Edits to a minibinder against a YgjP-like metallopeptidase

The target was a YgjP-like metallopeptidase domain-containing protein from Cytophagales.

Target sequence: MSGETHLYLGRPYRLKIKLNRIESVKIKRPFIEIAASDKSRAKELLNEWYLQKAKSKIPSIAKPLIDQFKKHKTEPVAMVFREMPTRWGSCTAKGKIILNPGLIKAPKGCIEYVIIHELCHLMHHSHTQKFIELQTKEMPNWEKQKSKLEKLLA

Starting binder sequence: GIKEELDEIEELVKKLYYDKSLPEKERNARAAVLLAMLSSVMKRIRRSKLSEKEKRRFLRKIDRLYAMLDEVVTVQ

Structure prediction before any mutation:
Amino acid sequence: MSGETHLYLGRPYRLKIKLNRIESVKIKRPFIEIAASDKSRAKELLNEWYLQKAKSKIPSIAKPLIDQFKKHKTEPVAMVFREMPTRWGSCTAKGKIILNPGLIKAPKGCIEYVIIHELCHLMHHSHTQKFIELQTKEMPNWEKQKSKLEKLLA
Amino acid sequence: GIKEELDEIEELVKKLYYDKSLPEKERNARAAVLLAMLSSVMKRIRRSKLSEKEKRRFLRKIDRLYAMLDEVVTVQ
């Protein structure tokens, strides 16, 4: 695993893996420390940790943004996490927002961009001029964050 | 192959998406199975020796089928 970087909230970390009966994953900058019962388990433990962090951290980031959108008298019916191979997020007609847990690797601003983008879909289903105007109003720097996120995918 | 499997899954997704007669629990249960099947195929595509262009085409189809299933599943 030497030389390999693992992003978390936009920062690079290196893995530090040790054998232990009691399995754990801890973040201690600049390392993500993995205690695994077997070295083959390390990747699975890391992926489980990323999912757990996405489910705990991303809702905390989303809450003030959801509150910000209440001025438009709208809020999501639910926010759920699922890996999506070509998208970071989606919004159903009924107002369910689905987020890719891989977002947890991106900088906070990029995560905020995706959340705001999907919140805009509660009001405008298509990427019309009105959608773009709303998105710009709610996040003036959205183009920068979108570009940064796209670079992260590539 | 992968194409035939995705075509079969797509037909099942469409049948579920348009069938208004199923109880909510049955729709959710069938959707969960189809989501799992799509996840399995996605992993096989990623590990395959298909060209990047072919992988992108199939992965985009999987995202469209996910979107259809998301409209079917009730939020809990």

Every structure and outcome described here was predicted by computer, and none has been tested by experiment.

Variant 1. Two edits were made in the binder's third helix, Leu59 to Tyr and Tyr66 to Phe. Leu59 had rested against the target's loop residue Pro85, and Tyr66 against Pro85 and Arg82. Predicted binding was stronger than for the starting design, and this variant became the running best. Both new residues kept the old contacts, while Tyr59 also reached the target's Thr86 and Phe66 its Met84. A broader ring at 59 and a less polar one at 66 may have suited the loop's nonpolar surface, although their contributions could not be separated.

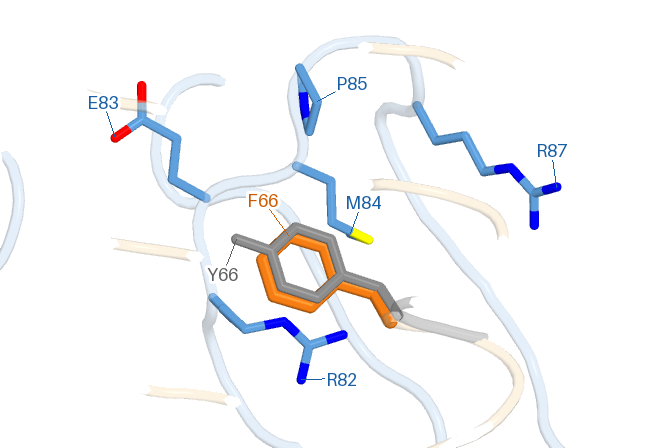
Tyr66 to Phe near the target's Arg82, Met84 and Pro85, with the old side chain in gray, the new one in orange and target residues in blue. Throughout, dashed lines are the polar contacts of just the one model drawn; the text goes by what most predictions agree on, which may be fewer bonds.

Variant 2. Asp63 to Thr was combined with Glu71 to Lys, both in the third helix. Asp63 had lain along the target's Pro85, Thr86 and Arg87, hydrogen bonding to the side chain and backbone of Thr86. Glu71 had touched the target's Thr92 and hydrogen bonded to the backbone of Ala93. Predicted binding was much weaker, and the binder could not be placed reliably. Disturbed hydrogen bonding at either site could have been responsible.

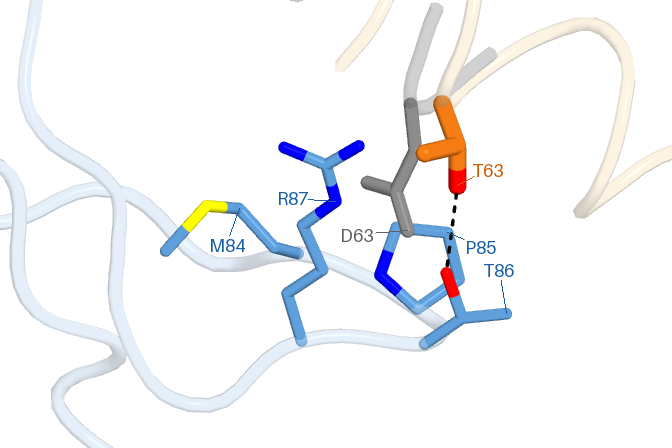
Asp63 to Thr beside target residues Met84 to Arg87.

Variant 3. The edit Glu71 to Asn shortened and neutralized the side chain that met the target's Thr92 and Ala93. Predicted binding weakened. Asn71 only grazed Thr92, Ala93 and Lys94. Elsewhere, the binder's Phe66 left the target's Met84, and the backbone of its Asp70 lost a hydrogen bond to the target's Lys96. Asparagine probably lacked the reach or charge to hold the Ala93 backbone.

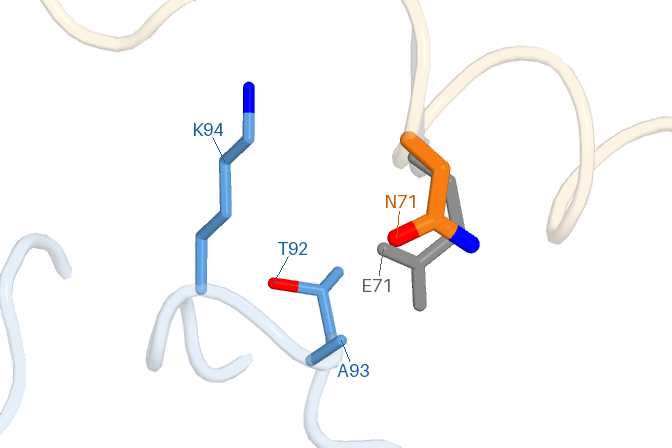
Glu71 to Asn with the target's Thr92, Ala93 and Lys94.

Variant 4. Asp70 to Ser altered a third-helix residue that faced the target's strands, where it formed a salt bridge with Arg82, touched Ile98 and bonded through its backbone to Lys96. Binding was predicted to be far weaker, and no dependable arrangement of the complex emerged. Serine can hydrogen bond but cannot balance an arginine's charge, so loss of the salt bridge was a likely cause.

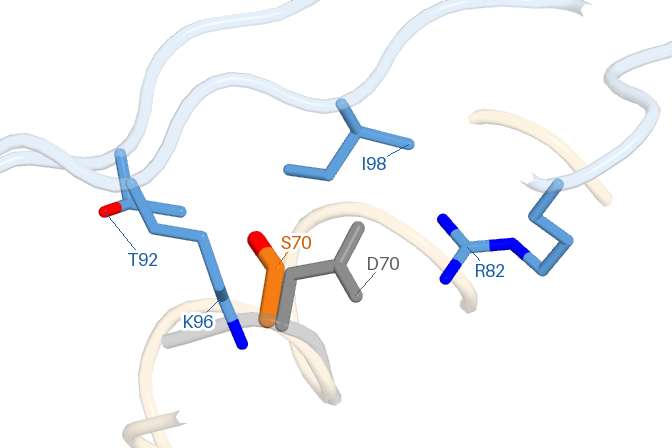
Asp70 to Ser, overlaid on the earlier design's pose, with the target's Arg82, Thr92, Lys96 and Ile98.

Variant 5. Asp63 to Trp put a large aromatic group in place of the residue that hydrogen bonded to the target's Thr86. Predicted binding fell sharply, leaving the binder's position uncertain. An indole ring cannot accept hydrogen bonds as a carboxylate does, and it was probably too bulky for a site so close to the loop's backbone.

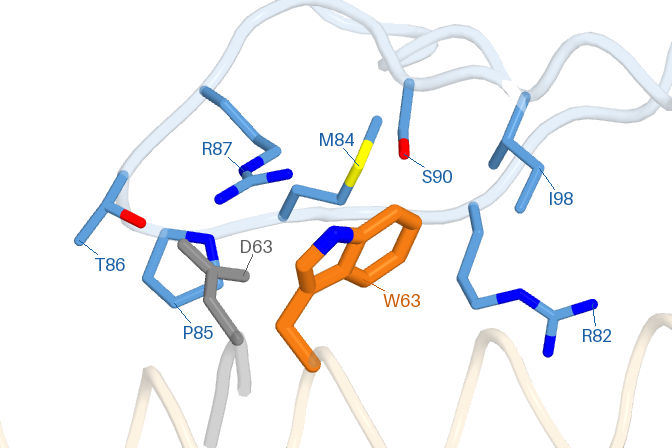
Asp63 to Trp with the target's Arg82, Pro85, Thr86 and Arg87.

Variant 6. Met37 to Glu in the second helix was paired with Lys53 to Arg in the third. Neither original residue had been in regular contact with the target. Predicted binding stayed about the same, and the edits were not kept. The replacements also stood clear of the interface, which probably explained why even an added charge was tolerated.

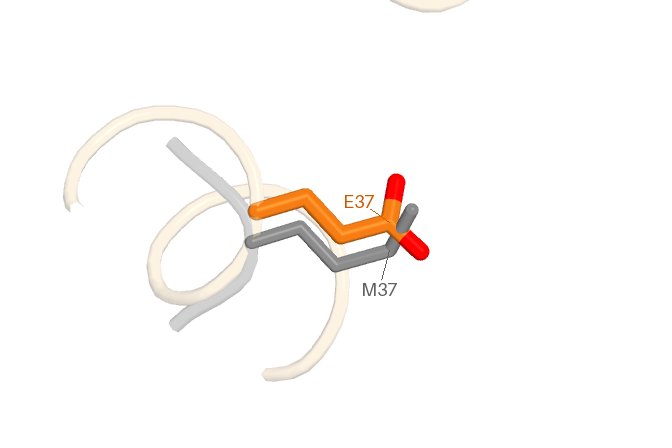
Met37 to Glu, with no target residue close enough to show.

Variant 7. Asp63 to Asn removed the charge, but kept the shape, of the residue bonded to the side chain and backbone of the target's Thr86. The result was stronger predicted binding and a new running best. Asn63 still touched Pro85 and Arg87 and hydrogen bonded to Thr86, but its backbone partner was now Pro85. An amide can donate as well as accept hydrogen bonds, and proline's backbone offers only an acceptor, so asparagine may have matched this loop more closely.

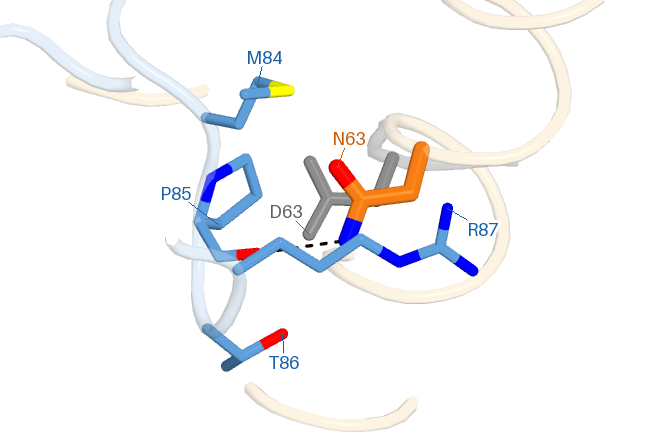
Asp63 to Asn against the target's Met84, Pro85, Thr86 and Arg87.

Variant 8. The edits were Ser40 to Ala in the second helix and Thr74 to Glu in the binder's C-terminal tail. Neither old residue had a persistent partner on the target. There was little change in predicted binding, and the running best stood. Ala40 remained out of contact, and Glu74 merely brushed the target's Lys94, perhaps too loosely for the opposite charges to matter.

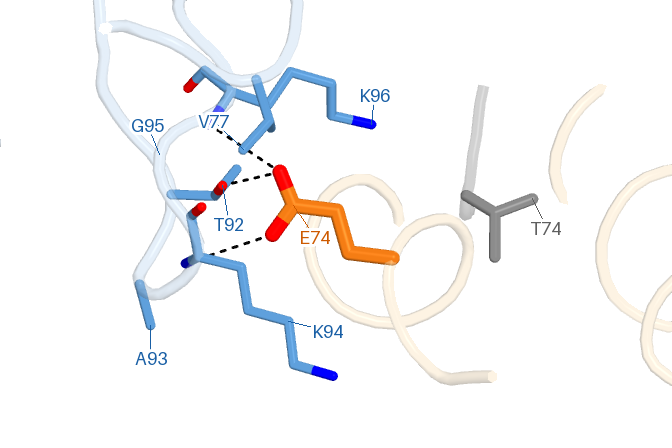
Thr74 to Glu near the target's Thr92, Ala93, Lys94 and Lys96.

Variant 9. Glu71 to Ala cut back to a methyl group the side chain that engaged the target's Thr92 and Ala93. Much weaker binding was predicted. Ala71 made only glancing contact with the target's Lys94. The backbones of the binder's Asp70 and Val73 both lost their hydrogen bonds to the target's Lys96, and Phe66 came away from the target's Pro85. Asp70 gained close contact and a salt bridge with Lys96, but this did not compensate. Glu71 therefore seemed to hold its neighbors in position as well as making contacts of its own.

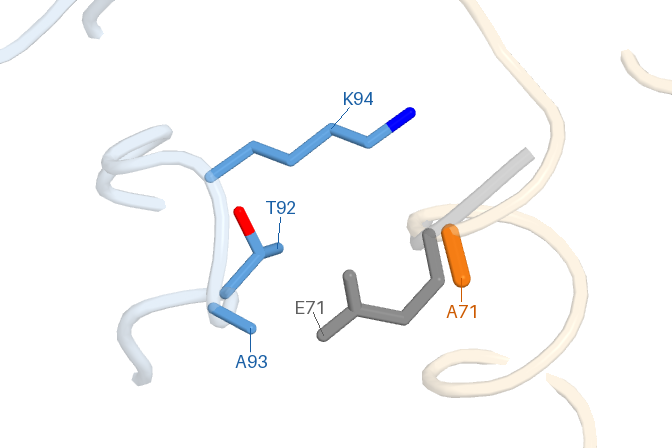
Glu71 to Ala beside the target's Thr92, Ala93 and Lys94.

Variant 10. Tyr17 to Phe removed a hydroxyl from a first-helix residue that lay outside the interface. Predicted binding was essentially unchanged, and the edit was set aside. Phe17 did not engage the target either, so the hydroxyl apparently had little bearing on recognition.

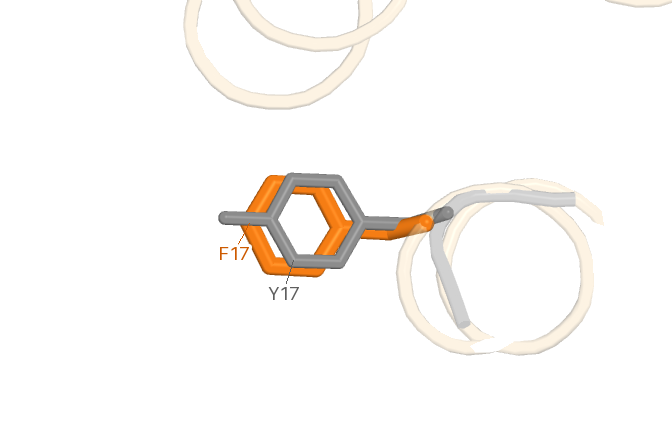
Tyr17 to Phe, with no target residue within drawing range.

Variant 11. Tyr17 to Phe was next combined with Thr74 to Glu, at positions where neither original residue had held on to the target. Predicted binding remained level with the running best, which was retained. Phe17 stayed out of contact, but this time Glu74 formed a salt bridge with the target's Lys94, and the binder's Val75 settled against the target's Lys96. An ion pair on a tail may be worth little, since both partners can be well hydrated when apart.

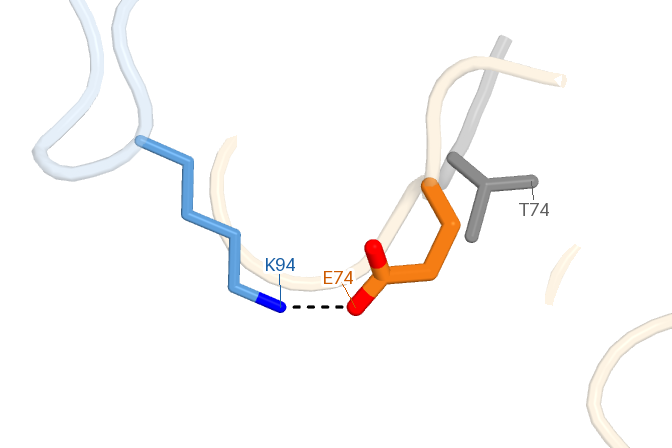
Thr74 to Glu with the target's Lys94.

Variant 12. Tyr59 to Lys accompanied Asp70 to Glu. Tyr59 had covered the target's Pro85 and Thr86, while Asp70 had paired with its Arg82 and contacted Lys96 and Ile98. Predicted binding was far weaker, and no trustworthy pose was found. Lysine gave up the ring against the proline, and glutamate kept the charge but moved it farther from the helix. Either could have upset the fit, so the variant did not establish whether Glu70 alone was tolerable.

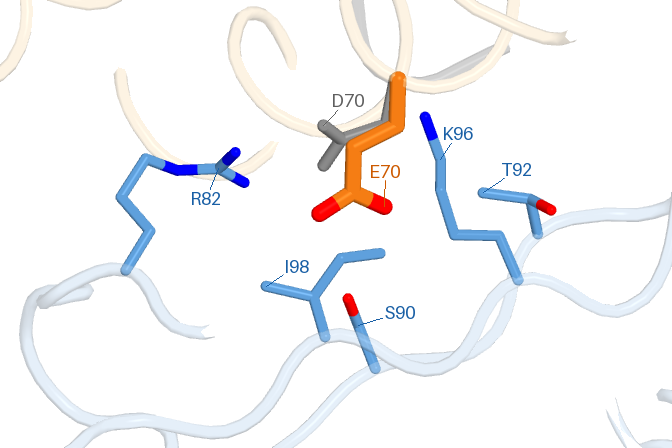
Asp70 to Glu, superimposed on the earlier design's pose, with the target's Arg82, Ser90, Thr92, Lys96 and Ile98.

Variant 13. Glu24 to Gln in the second helix was made together with Thr74 to Glu. Neither old side chain had kept contact with the target. Predicted binding strengthened, and both edits passed into the running best. Glu74 again formed a salt bridge with the target's Lys94, while Gln24 remained outside the interface. The same bridge had brought no clear gain in variant 11, and Gln24 was never tried alone, so the contacts did not settle where the improvement came from.

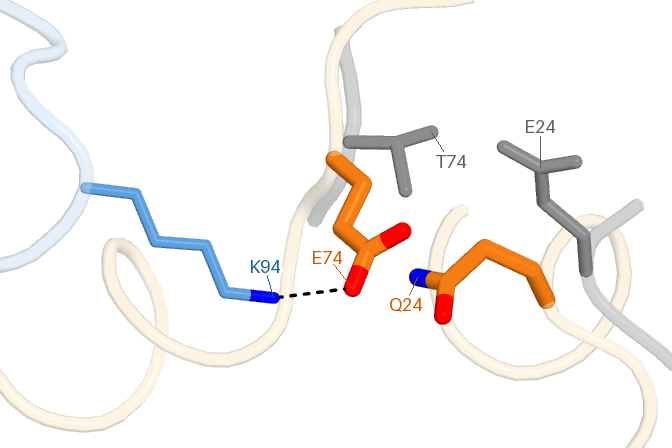
Thr74 to Glu and Glu24 to Gln, with the target's Lys94.

Variant 14. Phe66 to Gln replaced the ring that lay across the target's Arg82, Met84 and Pro85 with a flexible polar side chain. Predicted binding was weaker. Gln66 kept contact with Arg82 and found a hydrogen bond to the backbone of the target's Glu83, but no longer covered Met84 or Pro85. The binder's Met42 also lost Met84, and its Asn63 lost the bond to the Pro85 backbone. The new hydrogen bond was apparently a poor exchange for the ring's nonpolar contact.

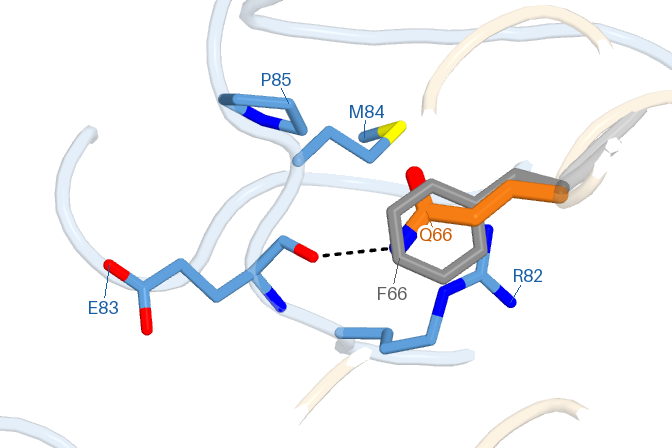
Phe66 to Gln with the target's Arg82, Glu83, Met84 and Pro85.

Variant 15. Arg27 to Lys exchanged one basic residue for another at a second-helix position with no lasting target contact. Predicted binding hardly moved, and Arg27 was retained. Lys27 found no partner on the target either, as might be expected of a conservative edit outside the interface.

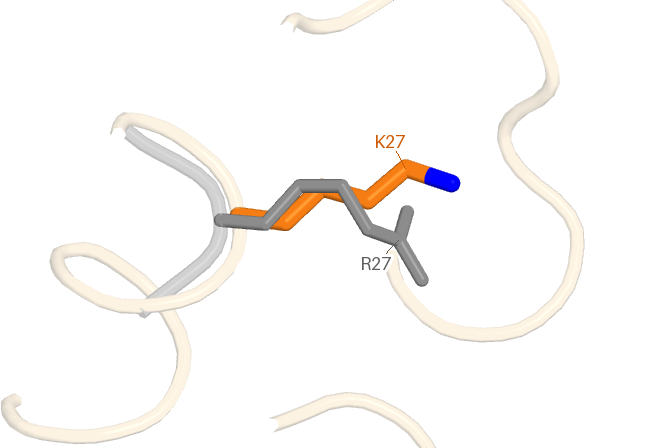
Arg27 to Lys, with no target residue near enough to be drawn.

Variant 16. Ala31 to Gly removed a methyl group from the second helix, at a position that did not engage the target. Binding was predicted to be stronger, and the variant became the running best. Gly31 made no regular target contact, leaving the gain unexplained. Glycine usually destabilizes helices, so this result offered no general rule.

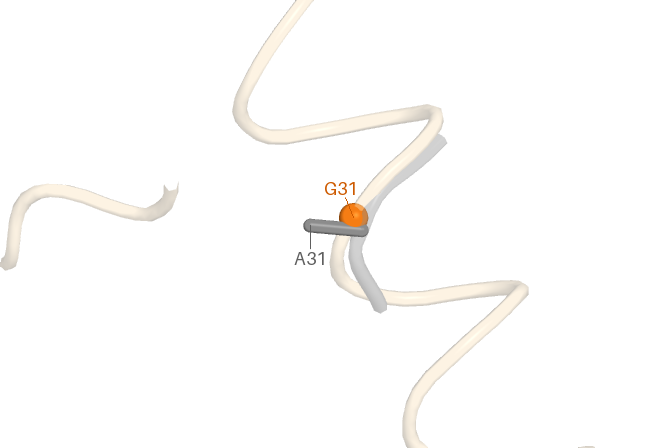
Ala31 to Gly, with no target residue in range.

Variant 17. Leu35 to His in the second helix was paired with Asn63 to Lys. In the running best, Leu35 leaned on the target's Arg82, and Asn63 touched Arg87 and hydrogen bonded to Thr86 and the Pro85 backbone. Predicted binding dropped steeply, with no well-defined placement of the binder. Lysine was probably too long to reproduce the asparagine's bonds and would have brought a positive charge near Arg87. The polar His35 might equally have disturbed the contact with Arg82.

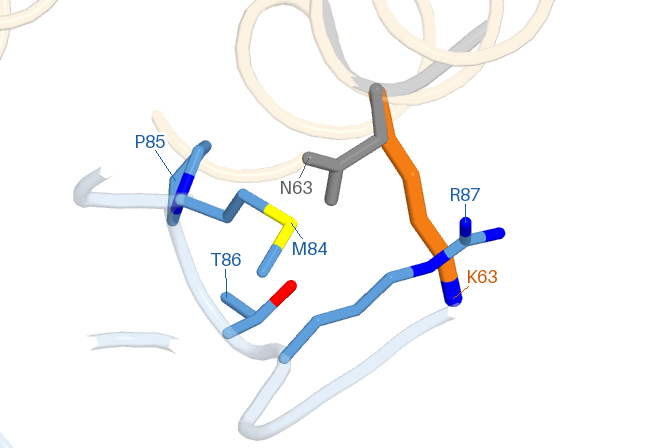
Asn63 to Lys, laid over the earlier design's pose, with target residues Met84 to Arg87.

Variant 18. Phe66 to Trp enlarged the ring that rested on the target's Arg82, Met84 and Pro85. Predicted binding was much weaker. Trp66 still touched the same residues, but its binder neighbors lost their hold: Leu35 on Arg82, Met42 on Met84 and Ile62 on Pro85. The larger ring probably acted as a wedge, keeping the surrounding side chains off the target.

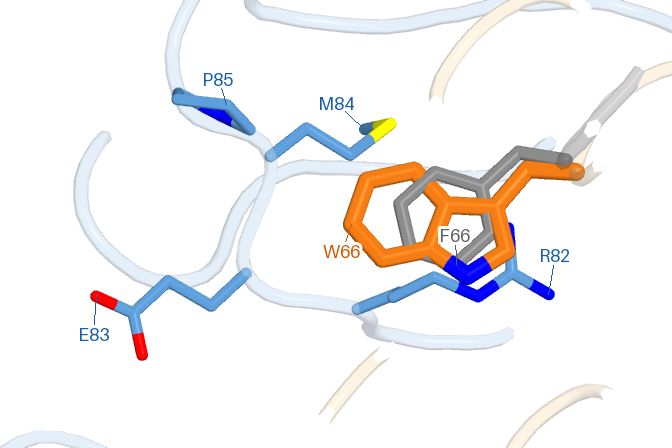
Phe66 to Trp against the target's Arg82, Glu83, Met84 and Pro85.

Variant 19. Glu71 to Leu and Glu74 to Gln neutralized neighboring acids. Glu71 had lain against the target's Thr92 and Ala93 and bonded to the Ala93 backbone, while Glu74 had paired with Lys94. Far weaker predicted binding followed. Leu71 only skimmed Thr92 and Lys94, Gln74 scarcely reached Lys94, and the backbone of the binder's Asp70 lost its bond to the target's Lys96. Variants 3 and 9 made the loss of Glu71 a plausible cause, although Gln74 could have contributed.

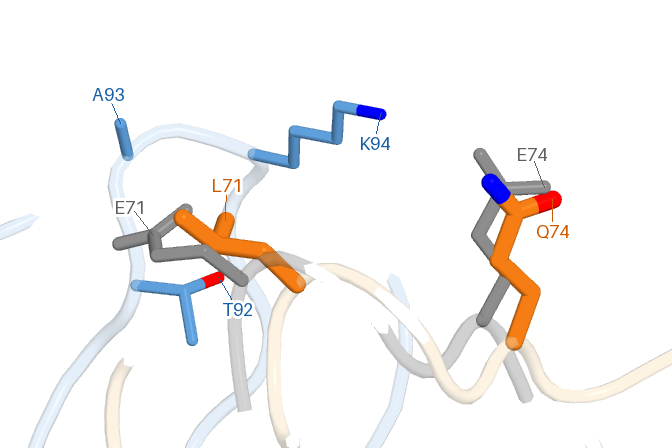
Glu71 to Leu and Glu74 to Gln with the target's Thr92, Ala93 and Lys94.

The best design overall was variant 16, which carried Glu24 to Gln, Ala31 to Gly, Leu59 to Tyr, Asp63 to Asn, Tyr66 to Phe and Thr74 to Glu. Its predicted binding was much stronger than that of the starting design, and its interface was modelled with confidence.

Final binder sequence: GIKEELDEIEELVKKLYYDKSLPQKERNARGAVLLAMLSSVMKRIRRSKLSEKEKRRFYRKINRLFAMLDEVVEVQ

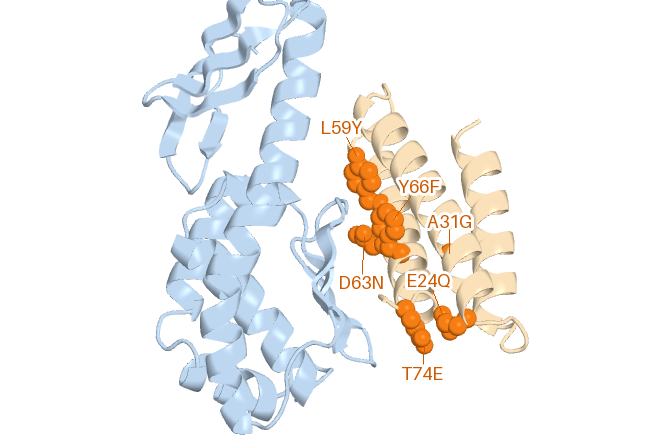
The final complex, with the target in pale blue, the binder in pale orange and the side chains that differ from the start as orange spheres.

The predictions favored a binder that fitted closely around the target's Arg82 and the loop from Glu83 to Arg87. Binder position 66 did best with phenylalanine, an aromatic ring no larger than the site required, supported by nonpolar contacts from Leu35, Met42, Tyr59 and Ile62. Position 63 called for a small hydrogen-bonding side chain, with asparagine preferred to aspartate. At the edge of this patch, the binder's Arg46 paired with the target's Glu83.

Along the target's neighboring strands and the loop at Ala93 and Lys94, the predictions favored acidic side chains. Asp70 paired with the target's Arg82 and Lys96, and Glu71 reached the Ala93 backbone. The binder's tail completed the interface, with the Val73 backbone bonded to Lys96, Val75 against Ala78, and Glu74 in a salt bridge of uncertain value with Lys94.

The edits most clearly disfavored were tryptophan at 63 or 66, glutamine at 66, serine at 70, and shorter neutral residues at 71. Threonine or lysine at 63, glutamate at 70, lysine or leucine at 71, histidine at 35, lysine at 59 and glutamine at 74 were also suspect, though each was tried only alongside another edit. Positions outside the interface were mostly tolerant, and the predictions gave little reason to pursue a new contact at the expense of those around it.